The surface covered by this nanobody lay on a calponin-homology domain of human plastin-3. It comprised a helical face bearing acidic and basic side chains, a neighbouring loop with an exposed proline, and a few residues near the domain's C-terminus.

Target sequence: LSPEELLLRWANFHLENSGWQKINNFSADIKDSKAYFHLLNQIAPKGQKEGEPRIDINMSGFNETDDLKRAESMLQQADKLGCRQFVTPADVVSGNPKLNLAFVANLFNKYP

Starting nanobody: EVQLVESGGGLVQPGGSLTLSCAASGFTVSGYGMAWYRQAPGKKRELVAGIYTGGTIDYMDSVKGRFTISRDNAKNSVYLQMNSLRAEDTAVYYCAAFGIGGSPYDYWGQGTLVTVSS

The predicted pose of the binder on its target:
Amino acid sequence: LSPEELLLRWANFHLENSGWQKINNFSADIKDSKAYFHLLNQIAPKGQKEGEPRIDINMSGFNETDDLKRAESMLQQADKLGCRQFVTPADVVSGNPKLNLAFVANLFNKYP
Amino acid sequence: EVQLVESGGGLVQPGGSLTLSCAASGFTVSGYGMAWYRQAPGKKRELVAGIYTGGTIDYMDSVKGRFTISRDNAKNSVYLQMNSLRAEDTAVYYCAAFGIGGSPYDYWGQGTLVTVSS
């Protein structure tokens, strides 16, 4: 199982639990940032265990009509998880496969 | 040794102001997400304000416009300026740091009590 295939299975586990549609790649299928909002919301600590903070993902940017502004809003939410690395809003919107894969790999490493 | 020490809590009248300080040691505050949480009696601990490494600043809705989080890298400290205080702001306020040692909830201070009462 390649690293990308493992990450797709992990991301899709969370996306399905959120009620969002599955993705087939970390390029074309993430350009609108919508899958990323759901993924961040699923992995964020919920404050249910002793010592665990509650980190709320603000989903209001999901409805932003400008793709770059939506990606910026998503990355501000990722920053709250310590995960704003590897991609700019333009990298998300262009679907840069290596940079988006690195972004997702970092999410997995911090919130497996 | 990582340590977070809160100070500046106290008794204040409604409409008053307080500045909370969080002095950090054992790590550099600019390299990590830093936040203030509060816990009122009988309630869950809730985020008040956060300041993150990528430049994001976040506030809970009820404190927007009244509270300001800031970071002073030279003093290795984080502050919460609280203005226009209300009775519902009464709580123990905790400083927290995220991502030290790879965990999003590694360290908490002991807390400082803020009481807003006439």

Residues are numbered sequentially along each chain, not by an antibody scheme. All structures and effects on binding came from a predictive model's assessment of the interface, and none was measured.

At the start, the binder's CDR2 lay against the helix. Its G54, G55 and T56 hydrogen-bonded to target D79, its Y52 rested against target D79 and K80, and its D58 formed a salt bridge with K80. In the target loop, P53 was surrounded by binder Y37, F98, Y105 and W108.

## Mutant 1: I100G

The CDR3 mutation I100G was predicted to strengthen binding, and the mutant became the running best. The isoleucine had made no lasting contact, whereas the glycine grazed target L81 and Y111 in a shifted pose. Such light contact hardly explained the gain; the loss of a branched side chain may have let CDR3 settle differently.

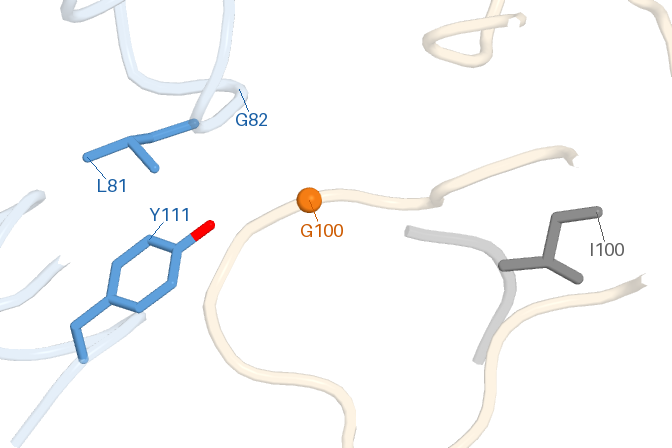
I100G near target L81, G82 and Y111, with the old binder laid onto the new pose, the old side chain in gray, the new residue in orange and target residues in blue. In every panel, a dashed line is a polar contact in that particular model; the text counts only contacts that most of the models share.

## Mutant 2: G33N

With G33N in CDR1, the nanobody was predicted to bind far more weakly than the running best, and the mutation was dropped. The glycine had no stable contact with the target, yet the mutant could not be placed reliably. One possibility is that this position lacked room for a larger residue.

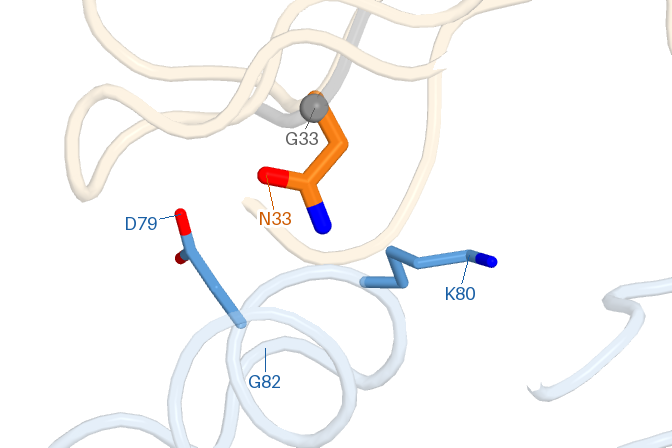
G33N, shown with target D79, K80 and G82.

## Mutant 3: T53R

T53R, in CDR2, gave a much poorer predicted binder and was not kept. The threonine had brushed target D79, while the arginine lay against target Q85. The pose moved, and although binder T56 and F98 gained contacts, binder Y37 lost its hydrogen bond to the backbone of target R54. With CDR3 as it then stood, accommodating the long cation may have forced a less favourable fit.

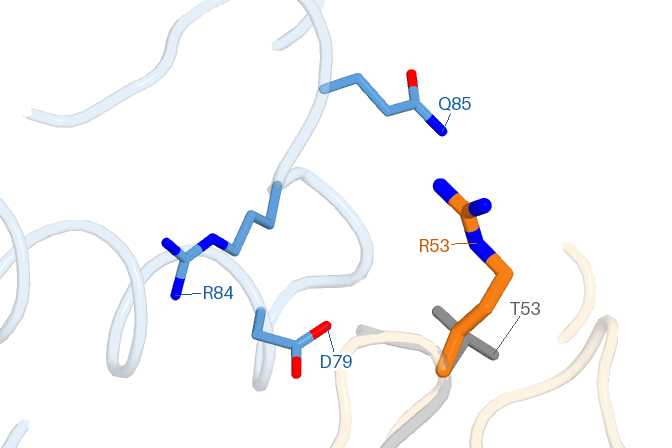
T53R, shown with target D79, R84 and Q85.

## Mutant 4: G100L

G100L left predicted binding about the same, so the glycine stayed. The leucine gave up the light contacts with target L81 and Y111 and found no steady partner. In the altered pose, binder F98, P104 and Y105 gained packing while binder Y37 lost its bond to target R54, changes that may have cancelled. Since leucine was tolerated, size alone was unlikely to have been isoleucine's drawback.

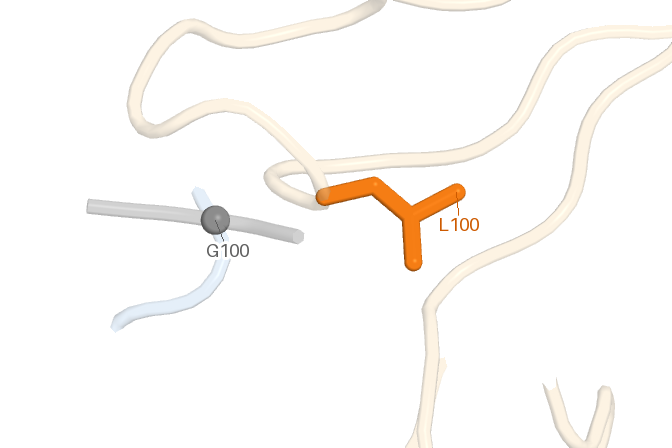
G100L, with the old binder laid onto the new pose and no target residue near enough to draw.

## Mutant 5: F98E

The CDR3 mutant F98E was predicted to bind about as tightly as the running best and was set aside. The phenylalanine had rested on target P53, whereas the glutamate only skimmed target L81 and G82. As the pose adjusted, binder P104 met target P45 and P53, and binder T56 bonded to the backbone of target Q76, perhaps compensating for the missing ring.

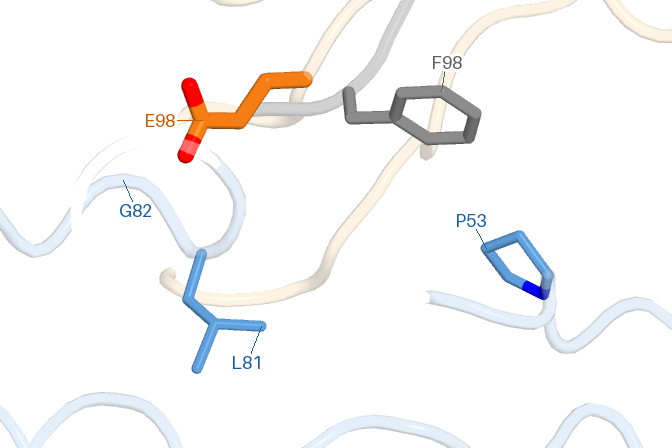
F98E, shown with target P53, L81 and G82.

## Mutant 6: T53K

T53K was predicted to weaken binding greatly, and the threonine was retained. The lysine kept a marginal contact with target D79 and added another with Q85. The pose shifted, and new contacts by binder T56, P104 and Y105 did not make up for the change. Lysine thus echoed arginine, suggesting that a long positive side chain here suited this version of the binder poorly.

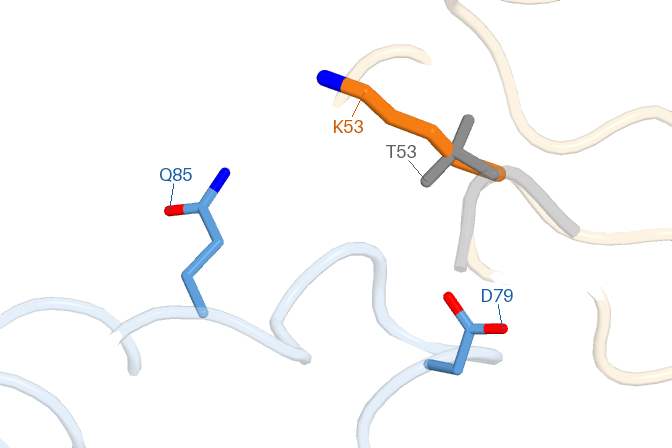
T53K, shown with target D79 and Q85.

## Mutant 7: F98W

F98W made little difference to predicted binding and was not carried forward. The larger ring preserved the packing against target P53 and also reached I55, while binder G101 gained a main-chain hydrogen bond with target K110. Extra aromatic surface at this position apparently offered no net advantage.

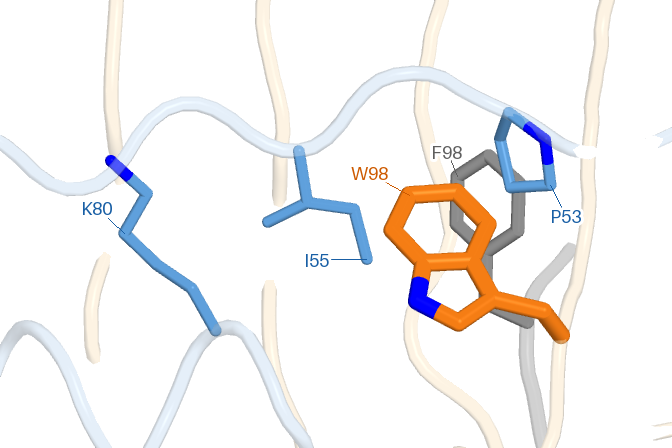
F98W, shown with target P53, I55 and K80.

## Mutant 8: D106A

With D106A in CDR3, the nanobody was predicted to bind far more tightly, and it became the running best. Both residues lay against target P53, but the alanine also formed a hydrogen bond from backbone to backbone with target G51. The adjacent binder Y105 gained packing against target G51 and E52.

This target loop carried two glutamates, E50 and E52. Removing a nearby carboxylate plausibly eased repulsion, or the cost of stripping water from a charge, and let the two backbones approach.

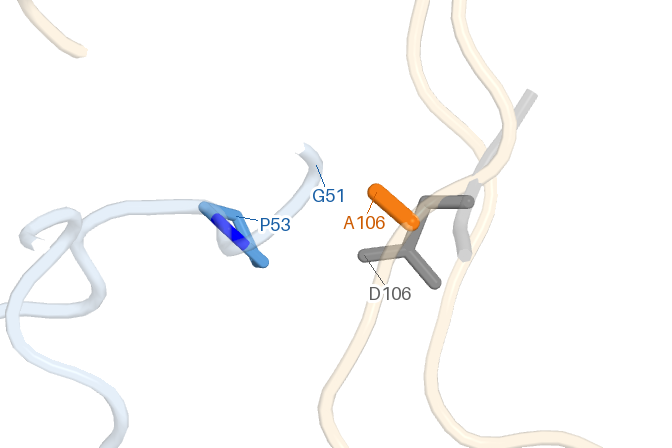
D106A, shown with target G51 and P53.

## Mutant 9: G99R

Adding G99R in CDR3 produced a better predicted binder, which took over as the running best. The glycine had lightly touched target L81, G82 and K110. The arginine grazed only the last two, and binder Y105 lost its packing against target G51. No salt bridge appeared, and the contacts did not account for the improvement.

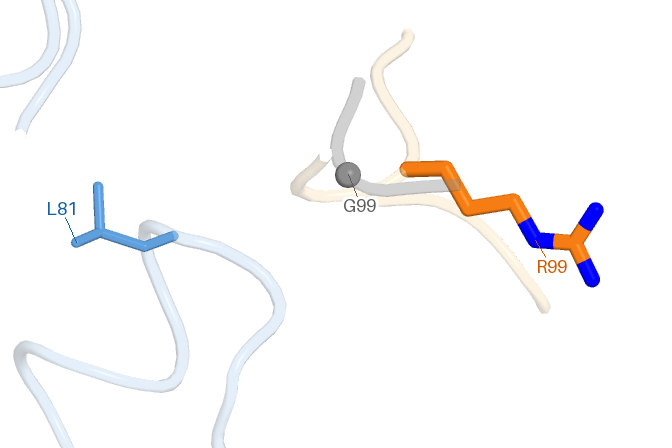
G99R, shown with target L81.

## Mutant 10: G101L

Predicted binding was essentially unchanged by G101L, and the glycine remained. Its backbone hydrogen bond to target Y111 gave way to a glancing contact between the leucine and target K110. Elsewhere in CDR3, F98 gained packing against target P53, and Y105 against target K49 and E50. The loop seemed to have exchanged one set of interactions for another of similar worth.

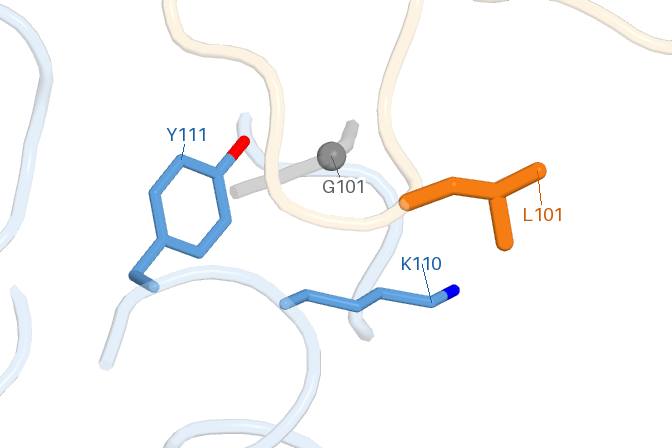
G101L, shown with target K110 and Y111.

## Mutant 11: F98M

F98M was neither a better nor a poorer predicted binder and was not adopted. In the running best the phenylalanine lay against target I55; the flexible methionine met P53 instead. The pose shifted, bringing added contacts for binder T56 and Y105. Together with glutamate and tryptophan, methionine suggested that position 98 could touch the target without demanding a particular chemistry.

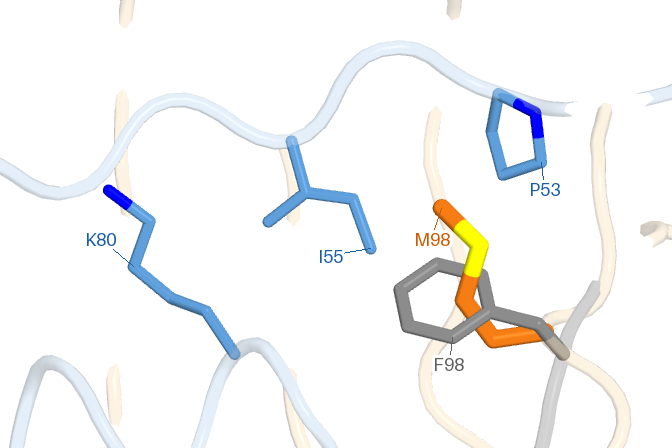
F98M, shown with target P53, I55 and K80.

## Mutant 12: A106Y

A106Y had no clear effect on predicted binding, so the alanine was kept. Where the alanine had touched target P53, the tyrosine spread over G51, E52 and P53 and hydrogen-bonded to the backbone of E50. Binder Y105 gained a hydrogen bond to target E52, but binder T56 lost its packing against target Q76. That small and large neutral residues fared alike supported the idea that losing aspartate's charge was what had mattered.

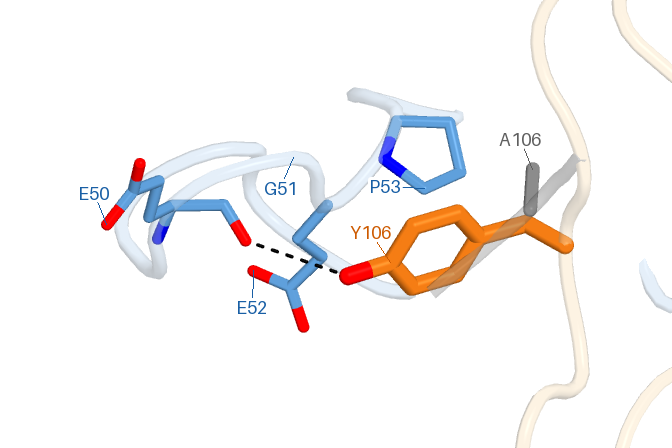
A106Y, shown with target E50, G51, E52 and P53.

## Mutant 13: T53R

T53R, now made in a binder carrying D106A and G99R, left predicted binding about level and was not retained. In place of threonine's slight contact with target D79, the arginine came near the like charge of target K110, and binder Y105 gained packing against target P45.

The mutation that had been so costly in mutant 3 this time left the pose in place. The revised CDR3 may have held the binder more firmly, a reminder that a substitution's effect can depend on the surrounding sequence.

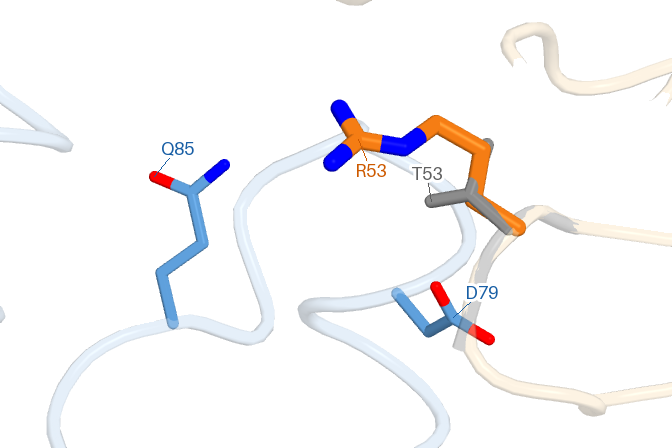
T53R, shown with target D79 and Q85.

## Mutant 14: D58N

The CDR2 mutant D58N was predicted to bind far more weakly and was discarded. The aspartate had formed a salt bridge with target K80, and with asparagine no dependable binding pose emerged. Because the two side chains are almost the same size and shape, the loss pointed to the negative charge as the important feature.

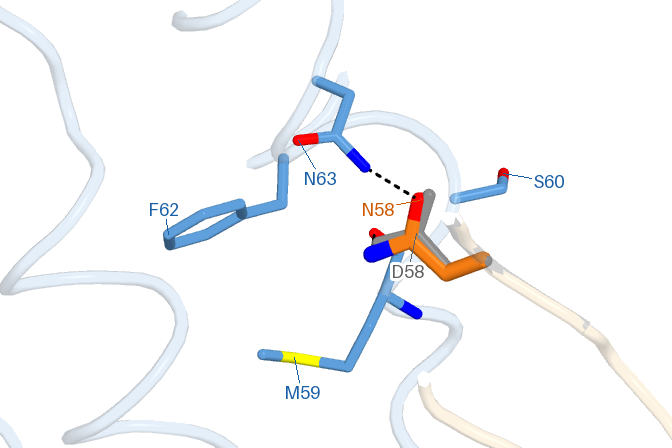
D58N, with the old binder laid onto the new pose and target M59, S60, F62 and N63 drawn.

## The resulting design

The overall best was mutant 9, which combined I100G, D106A and G99R. It was a far better predicted binder than the starting nanobody, and its interface was modelled with confidence.

Final sequence: EVQLVESGGGLVQPGGSLTLSCAASGFTVSGYGMAWYRQAPGKKRELVAGIYTGGTIDYMDSVKGRFTISRDNAKNSVYLQMNSLRAEDTAVYYCAAFRGGGSPYAYWGQGTLVTVSS

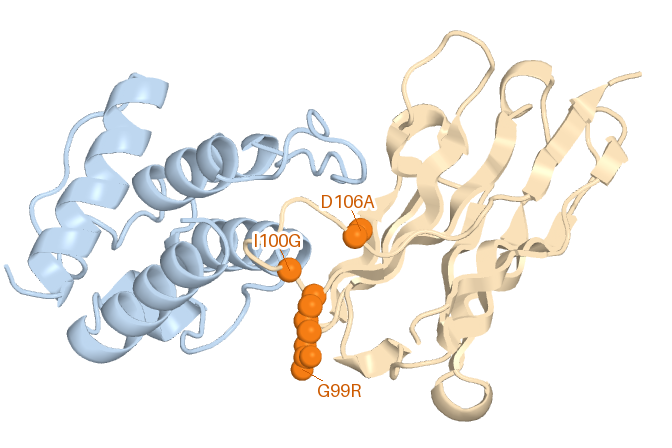
The whole final complex, with the target in pale blue, the binder in pale orange and the side chains that differ from the start as orange spheres.

At the target helix, the predictions favoured an acidic residue at binder position 58, opposite target K80. The best design also kept binder Y52 against target D79 and K80, and hydrogen bonds to D79 from the backbone of binder residues 54 to 56 and the T56 hydroxyl, although these residues were never mutated.

At the acidic target loop, the predictions favoured a neutral residue at binder position 106 against target P53, and alanine was enough. The binder's framework aromatics Y37 and W108 hydrogen-bonded to that loop's backbone, while binder G101 bonded to target Y111. Within CDR3, arginine was preferred to glycine at 99, glycine or leucine served at 100, and position 98 tolerated every replacement tried.

The binder features to avoid, by these predictions, were loss of the charge at 58, aspartate at 106, isoleucine at 100 and asparagine in place of G33. Long basic side chains at 53 were at best neutral and otherwise very costly.